The target is an aspartate/glutamate racemase family protein from Pseudomonas: GVTDAGASTAMFLGHAYSVVTTLDRTVPLIEDRLKLSGLYDRCASVRASGLAVLELEEDPLRAVEAIVRQAELAVSQDKAEVICLGCGGMAGLDEQIRQRTGVPVVDGVTAAVTIAESLVRLGLSTSKVRTYATPRPKTIIGWPGRFGR

The starting binder is an antibody Fv: VH: DVQLQESGPSLVKPSQTLSLTCSVTGDSVDSSLWSWIRKFPGNRLEYMGYVNVRGITTYNPSLKSRISITRDTSKNQYYLDLNSVTTEDTATYYCANSDFAYWGQGTLVTVSA VL: DIVLTQSPATLSVTPGNSVSLSCRASQSVALFLHWYQQKSHESPRLLIKAASTRLSGIPSRFSGSGSGTDFTLSINSVETEDFGMYFCQQTLTSISTFGGGTKLEIK

Folding the sequences together gives this model.
């Protein structure tokens, strides 16, 4: 659930993350939302599958394969330590990414926003504890659907 | 295109360690997941394990105490060590890439006295 | 472990006819089911990945279908070069498993 996903994103504390999504045209929207939330500094990259909307409609399984490859590249090339999925999960997709990359996988925007809000409340409420600003991806509830390239 | 080539001994004595090398071209061993698979006489395939992008390994539980998979990025190779072999380890050994689109040619390893 | 049961064990067919090979998983593997051909003295050749996605260079007479636990590889108008072993594989779990194979032989 959301609470479990929130605990998963605690790993953003001190780690670079990448967002992987399906549609290329959502990449700037994701980047803008991360910048507005103050989370972009820890974002190693935002990657998309490279598939057009029509290609995704014709063969949704190609999207799975492309997303997993982009997650691998995010870890190997962009040095991401966490993968945040910018799209609705398919059964087994997160496990495929974990197997291939060895890094945690989260529903990035929803989980990271939840965690960031929790850390701000805790840090801002105690004057004796140093407050860390963590990456806070936006909630992806209502994120624009998959878009073509 | 990715190419994989297994190398190593074709005959190993019982109780010894079977050691194989997979040489990779067309991709870097640290940018993907790399697998070892074996095929027994009688056409049974067994997935042995992998090393992933971060160098983390996962092994088939049936082999866990005997298997080791390692890699050397400077040589662009990854390796299989299988300890304490018996005649039941006689098989053709394959290396394969992450989505199994590319396999080595396979190397038959016979375990016998 | 996820057990993959392939049937039939052997399938004899006259070239030109169509066949279907079955792979049944002991529990759902979603779409993470793949089909291979292996001829004598060759490495396995991936034909279909993710249940239905044919790899580049694989003839269009090969197609895959199914999801969850029941999967089918279809070969429309079998050719003599199609003779050999066919395996299914699931990759949902960290340790992948293979089916026992179906031998396709020319009648």
């Amino acid at each position: 659930g959301v609470t479990d996903a929130g605990a998963s994103t605690a790993m953003f504390l001190g780690h670079a993350y990448s967002v992987v999504t399906t549609l290329d045209r959502t990449v700037p929207l994701i980047e803008d939302r991360l910048k507005l939330s103050g989370l972009y500094d820890r974002c190693a990259s935002v990657r998309a599958s490279g598939l057009a909307v029509l290609e995704l409609e014709e063969d949704p399984l190609r999207a799975v394969e492309a997303i997993v490859r982009q997650a691998e590249l995010a870890v190997s090339q962009d040095k991401a330590e966490v993968i945040c999925l910018g799209c609705g999960g398919m059964a087994g997709l997160d496990e495929q990414i974990r197997q291939r990359t060895g890094v945690p996988v989260v529903d990035g925007v929803t989980a990271a926003v939840t965690i960031a809000e929790s850390l701000v409340r805790l840090g801002l409420s105690t004057s004796k504890v140093r407050t860390y600003a963590t990456p806070r991806p936006k909630t992806i509830i209502g994120w624009p659907g998959r878009f073509g390239r | 295109d990715v190419q994989l080539q297994e190398s190593g001994p074709s005959l190993v004595k019982p109780s010894q360690t079977l050691s194989l090398t997979c040489s990779v071209t067309g991709d870097s061993v640290d940018s993907s997941l790399w697998s070892w698979i074996r095929k027994f006489p009688g056409n049974r395939l067994e997935y042995m394990g992998y090393v992933n992008v971060r160098g983390i390994t996962t092994y088939n539980p049936s082999l866990k105490s005997r298997i080791s998979i390692t890699r050397d990025t400077s040589k662009n190779q990854y390796y299989l060590d299988l300890n304490s072999v018996t005649t039941e380890d006689t098989a053709t050994y394959y290396c394969a890439n992450s989505d199994f689109a590319y396999w080595g040619q396979g190397t038959l390893v016979t375990v016998s006295a | 472990d996820i057990v993959l049961t392939q049937s039939p064990a052997t399938l004899s067919v006259t070239p030109g006819n169509s066949v279907s090979l079955s792979c049944r998983a002991s529990q759902s593997v979603a779409l993470f089911l793949h089909w291979y051909q292996q001829k004598s003295h060759e490495s396995p050749r991936l034909l279909i990945k993710a249940a239905s996605t044919r790899l580049s260079g694989i003839p269009s007479r090969f197609s895959g279908s199914g999801s969850g636990t029941d999967f089918t590889l279809s070969i429309n108008s079998v050719e003599t070069e199609d003779f050999g072993m066919y395996f299914c594989q699931q990759t949902l779990t960290s340790i992948s498993t293979f089916g026992g194979g179906t031998k396709l032989e020319i009648k």

The site spans helices and adjoining loops around target residues 59–77 and 90–103. Binder residues are marked HC (heavy chain) or LC (light chain) and numbered sequentially along each chain; unmarked residues are the target's. All structures and effects on binding here are computed predictions, not laboratory measurements. Each design modifies the incumbent, the best design so far.

Problem: HC Ser31 only grazes Arg69, Glu72 and Ser76, and LC Ala50 rests against Leu61. What does HC S31M + LC A50Y do?

Solution: The design is predicted to bind far better and becomes the incumbent. HC Met31 lies against Ser76 and Gln77, its backbone hydrogen-bonding to Arg69. LC Tyr50 keeps Leu61, reaches Val64 and hydrogen-bonds to Glu65. Both larger residues probably fill unused space, though their contributions cannot be separated.

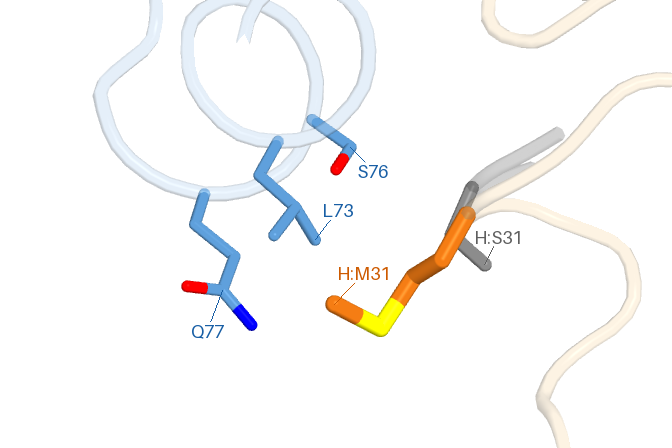
HC S31M, with the old side chain gray, the new one orange, and target Leu73, Ser76 and Gln77 blue. Throughout, dashed lines are the polar contacts of just the one model drawn; some don't hold up in repeat predictions, and the text doesn't count them.

Problem: HC Met31 touches Arg69, Ser76 and Gln77, while HC Asn52 meets Arg100 and hydrogen-bonds to the Gln99 backbone. How does HC M31N + HC N52Q fare?

Solution: Predicted to bind better, it takes over as incumbent. HC Asn31 keeps the Arg69 bond, contacts Leu73 and hydrogen-bonds to Ser76, while HC Ser32 and HC Ser98 gain bonds to Glu72. This polar network may outweigh the loosened contact at HC Gln52.

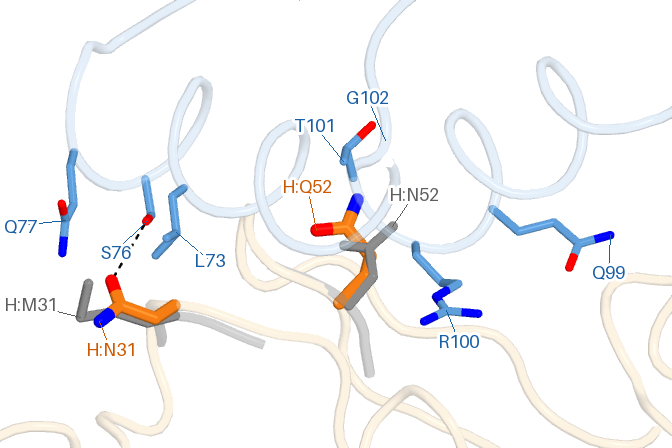
HC M31N + HC N52Q near Leu73, Ser76, Gln99 and Arg100.

Problem: HC Asn31 engages Arg69, Leu73 and Ser76, and LC Phe32 lies on Met90, Gly92 and Gln96. What follows from HC N31F + LC F32W?

Solution: This design is predicted to bind far worse. LC Trp32 adds Val64, Leu93 and a hydrogen bond to the Ala91 backbone. However, HC Phe31 lacks asparagine's hydrogen bonds, and the HC Asp27 salt bridge to Arg69 disappears. Those polar losses are the likelier cause.

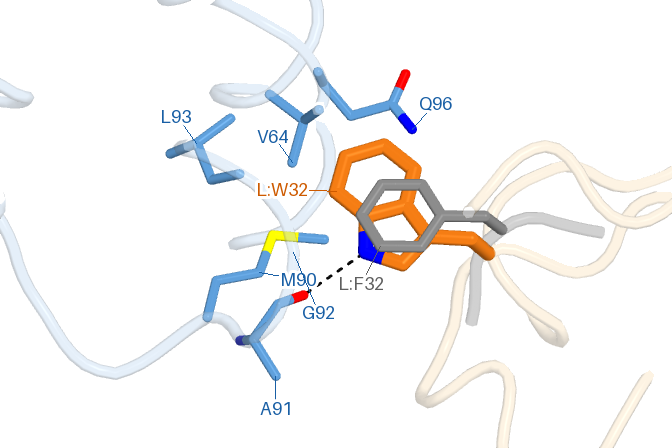
LC F32W among Val64, Met90, Ala91, Leu93 and Gln96.

Problem: HC Ser32 bonds to Glu72, HC Val53 contacts Glu72, Val75, Ser76 and Thr101, LC Phe32 covers the Met90 patch, and LC Thr53 bonds to Asp59. What about HC S32Y + HC V53Y + LC F32L + LC T53Y?

Solution: It is predicted to bind far worse, and no reliable binding position emerges. The tyrosines may crowd the interface, but no single substitution can be blamed.

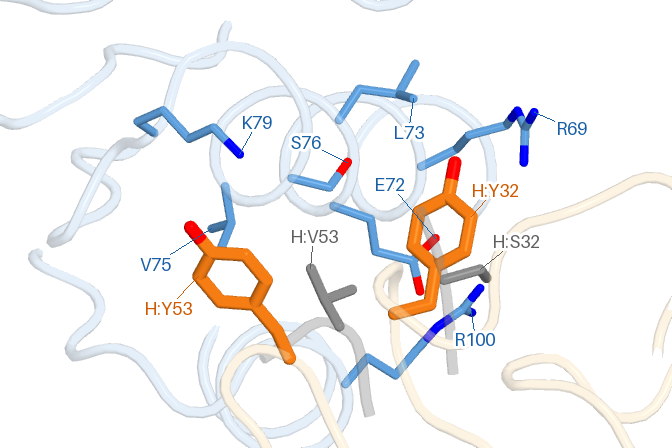
HC S32Y + HC V53Y beside Glu72, Val75, Ser76 and Arg100.

Problem: HC Asn31 hydrogen-bonds to Ser76, and LC Phe32 sits against Gly92. How does HC N31S + LC F32Y compare?

Solution: Predicted binding is far worse, with the complex too uncertain to read. Serine may fall short of its partner, or the tyrosine hydroxyl may fit poorly against the loop.

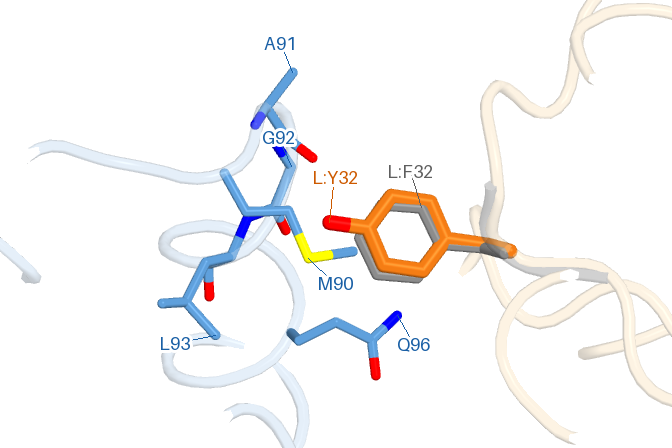
LC F32Y overlaid on the incumbent's pose, near Met90, Gly92 and Gln96.

Problem: LC Phe32 and LC Tyr50 share Met90, and the latter also touches Val64 and bonds to Glu65. What does LC F32Y + LC Y50S bring?

Solution: The pair is predicted to bind far worse and cannot be placed with confidence. Losing the ring at LC 50 is a plausible cost, although LC F32Y is also under suspicion.

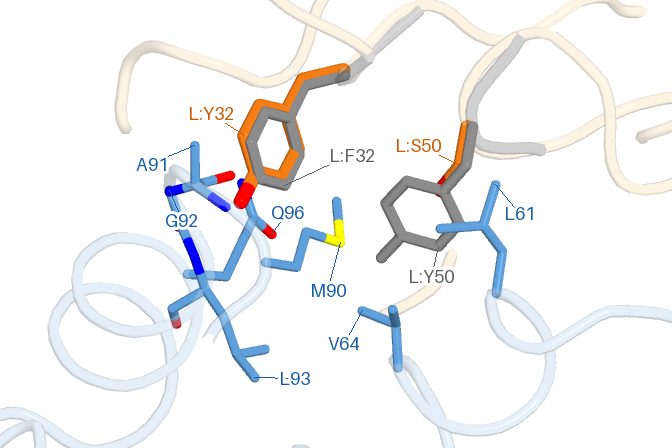
LC F32Y + LC Y50S on the incumbent's pose, with Leu61, Val64, Met90 and Gln96.

Problem: HC Tyr50 merely brushes Gln99, while LC Phe32 contacts Met90, Gly92 and Gln96. What happens with HC Y50P + LC F32L?

Solution: The design is predicted to bind far worse, without a dependable pose. Proline could distort its strand, and leucine offers less flat surface than phenylalanine.

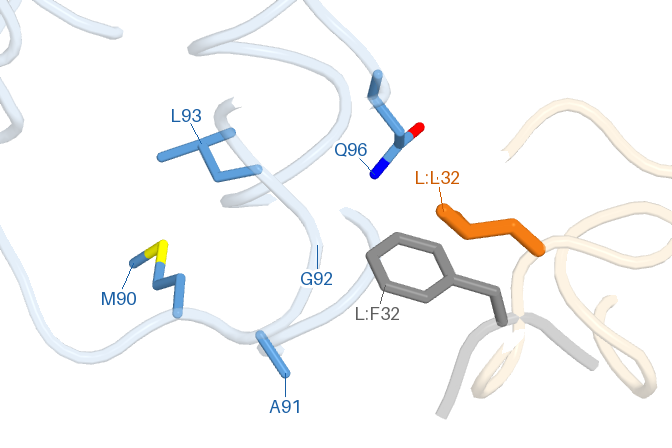
LC F32L beside Met90, Gly92 and Gln96.

Problem: HC Gln52 skims residues 99–102, HC Asp99 sits against the like-charged Glu65, LC Phe32 covers Gly92, and LC Tyr50 bonds to Glu65. How does HC Q52N + HC D99T + LC F32W + LC Y50A fare?

Solution: It is predicted to bind worse. HC Asn52 regains Gln99 and Arg100, HC Thr99 touches Glu65 without repulsion, and LC Trp32 bonds to Ala91. Yet LC Ala50 hardly reaches Leu61, and HC Ser98 loses Glu72. The missing tyrosine may outweigh the gains.

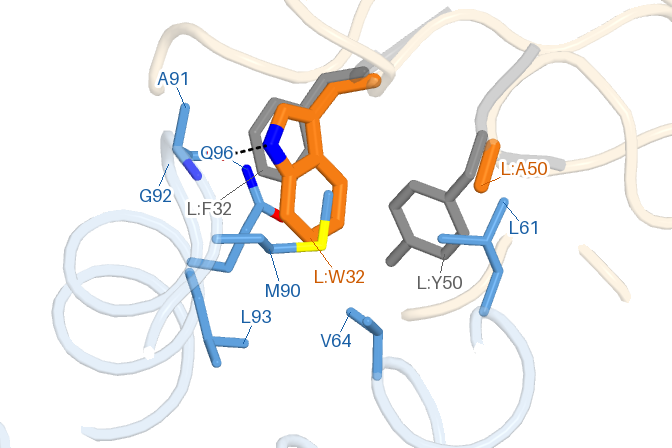
LC F32W + LC Y50A with Leu61, Val64, Met90 and Ala91.

Problem: HC Ser32 hydrogen-bonds to Glu72, and the framework residue LC Lys49 forms a salt bridge with Glu65. What does HC S32I + LC K49L do?

Solution: Binding is predicted to be far worse, and the arrangement is unresolved. Neither hydrocarbon side chain can hydrogen-bond, which probably deprives both glutamates of a partner.

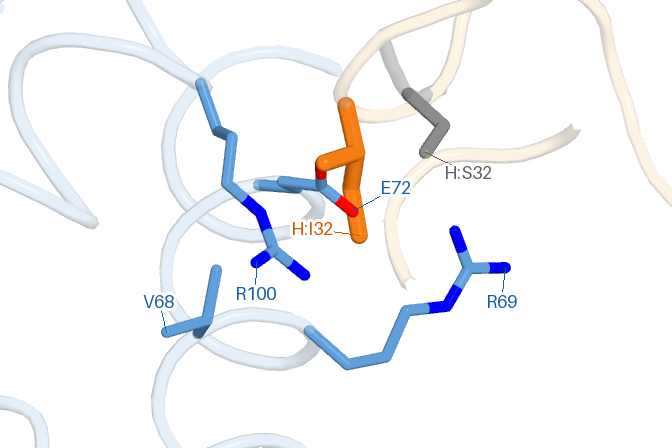
HC S32I on the incumbent's pose, near Val68, Arg69, Glu72 and Arg100.

Problem: HC Asn31 bonds to Ser76, LC Phe32 lies on Met90, and HC Tyr50 and LC Thr93 lightly touch Gln99. What comes of HC N31L + HC Y50R + LC F32L + LC T93F?

Solution: This combination is predicted to bind far worse. With no trustworthy pose, contacts cannot explain the result, though losing the amide and the aromatic rings may contribute.

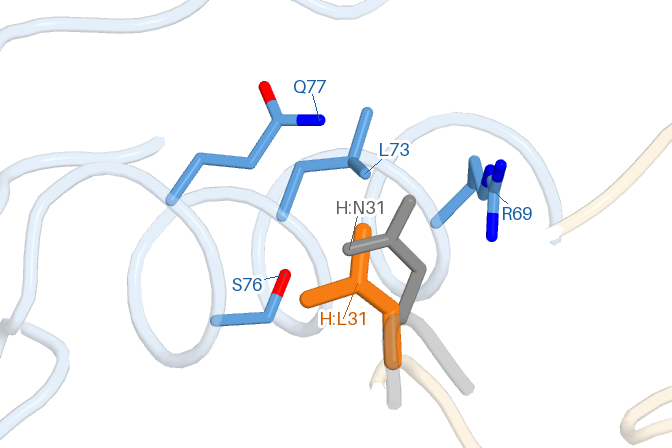
HC N31L on the incumbent's pose, beside Arg69, Leu73 and Ser76.

Problem: HC Asn31 contacts Arg69, Leu73 and Ser76, and HC Leu33 leans on Arg100. How does HC N31S + HC L33E compare?

Solution: It is predicted to bind far worse, and the binder shifts. HC Glu33 forms a salt bridge with Arg100 but lies near Glu72, while HC Ser31 makes no lasting contact. Repulsion and lost hydrogen bonds probably cost more than the new bridge returns.

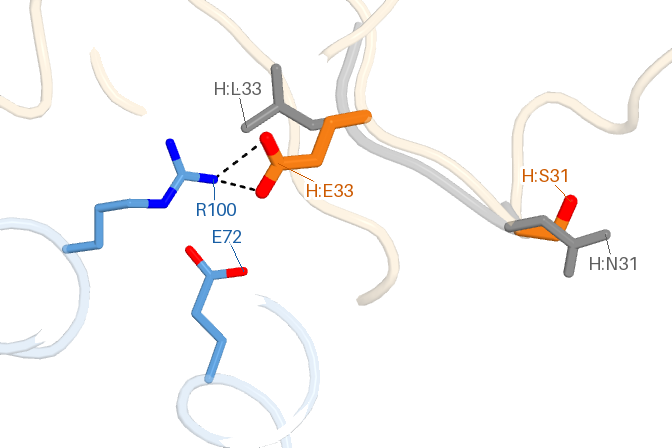
HC N31S + HC L33E near Glu72 and Arg100, with the incumbent overlaid on the new pose.

Problem: HC Tyr50 and LC Ser94 make only glancing contact with Gln99. What follows from HC Y50F + LC S94R?

Solution: The design is predicted to bind far worse, and its placement is uncertain. The old contacts do not explain this; arginine's bulk or its charge near Arg98 might.

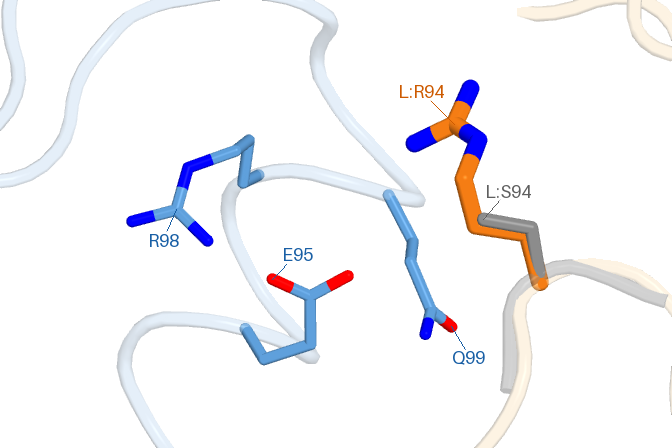
LC S94R on the incumbent's pose, with Glu95, Arg98 and Gln99.

Problem: HC Gln52 skims residues 99–102, HC Arg54 touches Val75 and bonds to Gly102, HC Ile56 has no consistent contact, and LC Phe32 covers the Met90 patch. What about HC Q52N + HC R54M + HC I56Q + LC F32W?

Solution: It is predicted to bind better and becomes the incumbent. HC Asn52 and HC Gln56 hydrogen-bond to the backbones of Gln99 and Gly102, while HC Val53 and HC Met54 pair backbone to backbone with Arg100 and Thr101. LC Trp32 adds Val64, Leu93 and the Ala91 bond. Unlike earlier tryptophan designs, this one retains both HC Asn31 and LC Tyr50, which may let the gains count.

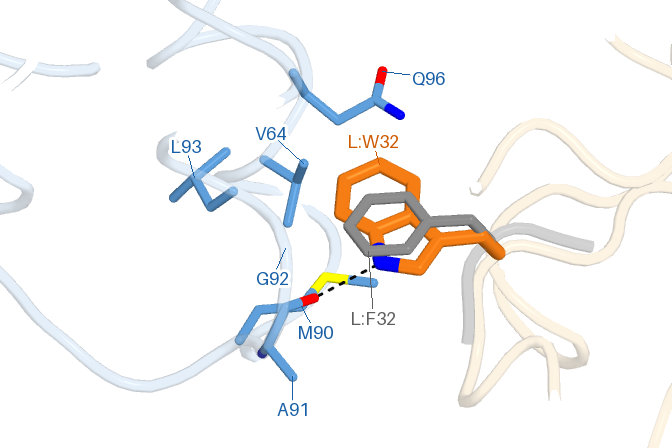
LC F32W with Val64, Met90, Ala91, Gly92, Leu93 and Gln96.

Problem: HC Asp27 forms a salt bridge with Arg69, and HC Val53 nestles among Glu72, Val75, Ser76 and Thr101. What does HC D27W + HC V53I do?

Solution: The pair is predicted to bind far worse. HC Trp27 touches Arg69 without balancing its charge, HC Ile53 loses Val75 and Ser76, and the bonds from HC Asn31 to Ser76 and HC Ser32 to Glu72 vanish. The polar network along this helix appears disrupted.

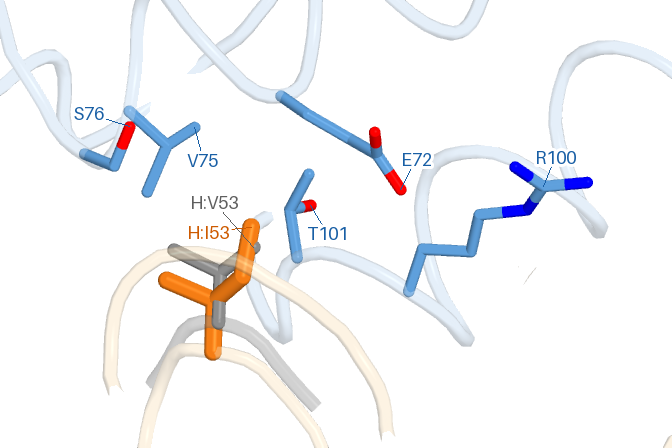
HC V53I among Glu72, Val75, Ser76, Arg100 and Thr101.

Problem: HC Asp99 abuts Glu65, while LC Tyr50 bonds to it and covers Leu61, Val64 and Met90. How does HC D99R + LC Y50V fare?

Solution: It is predicted to bind worse. HC Arg99 gains a salt bridge with Glu72 but presses against the positive Arg69 and Arg100, and LC Val50 scarcely reaches the hydrophobic patch. Repulsion, lost packing or both could be responsible.

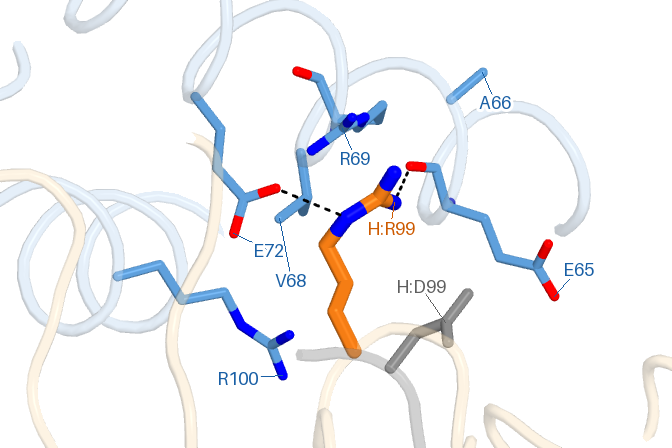
HC D99R near Glu65, Arg69, Glu72 and Arg100.

The best design overall carries HC S31N + HC R54M + HC I56Q + LC F32W + LC A50Y. It has a confidently modelled interface and is predicted to bind far better than the start.

Its sequence is: VH: DVQLQESGPSLVKPSQTLSLTCSVTGDSVDNSLWSWIRKFPGNRLEYMGYVNVMGQTTYNPSLKSRISITRDTSKNQYYLDLNSVTTEDTATYYCANSDFAYWGQGTLVTVSA VL: DIVLTQSPATLSVTPGNSVSLSCRASQSVALWLHWYQQKSHESPRLLIKYASTRLSGIPSRFSGSGSGTDFTLSINSVETEDFGMYFCQQTLTSISTFGGGTKLEIK

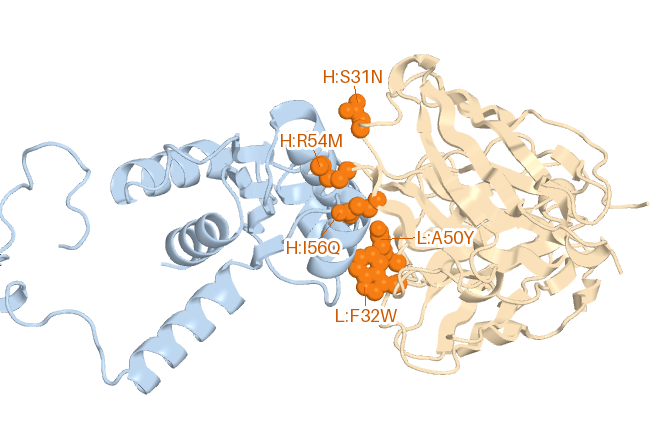
The final complex, with the target pale blue, the binder pale orange and substituted side chains as orange spheres.

Because substitutions always come in groups here, preferences at single positions remain inferences. The predictions favor large aromatics that also donate hydrogen bonds over the patch around Leu61, Val64 and Met90: LC Tyr50 reaching Glu65, and LC Trp32 reaching Ala91, although phenylalanine also serves at LC 32. The helix bearing Glu65, Arg69, Glu72 and Ser76 suits charged or small polar partners, namely LC Lys49, HC Asp27, HC Ser32 and HC Asn31, respectively. The exposed backbone from Gln99 to Gly102 suits amides at HC 52 and HC 56, with a compact HC Val53 and HC Met54 between them and HC Leu33 against Arg100.

The predictions disfavor shrinking LC Tyr50, placing leucine or tyrosine at LC 32, trading those polar partners for hydrophobic residues, and adding a charge whose salt-bridge partner has a neighbor that would repel it.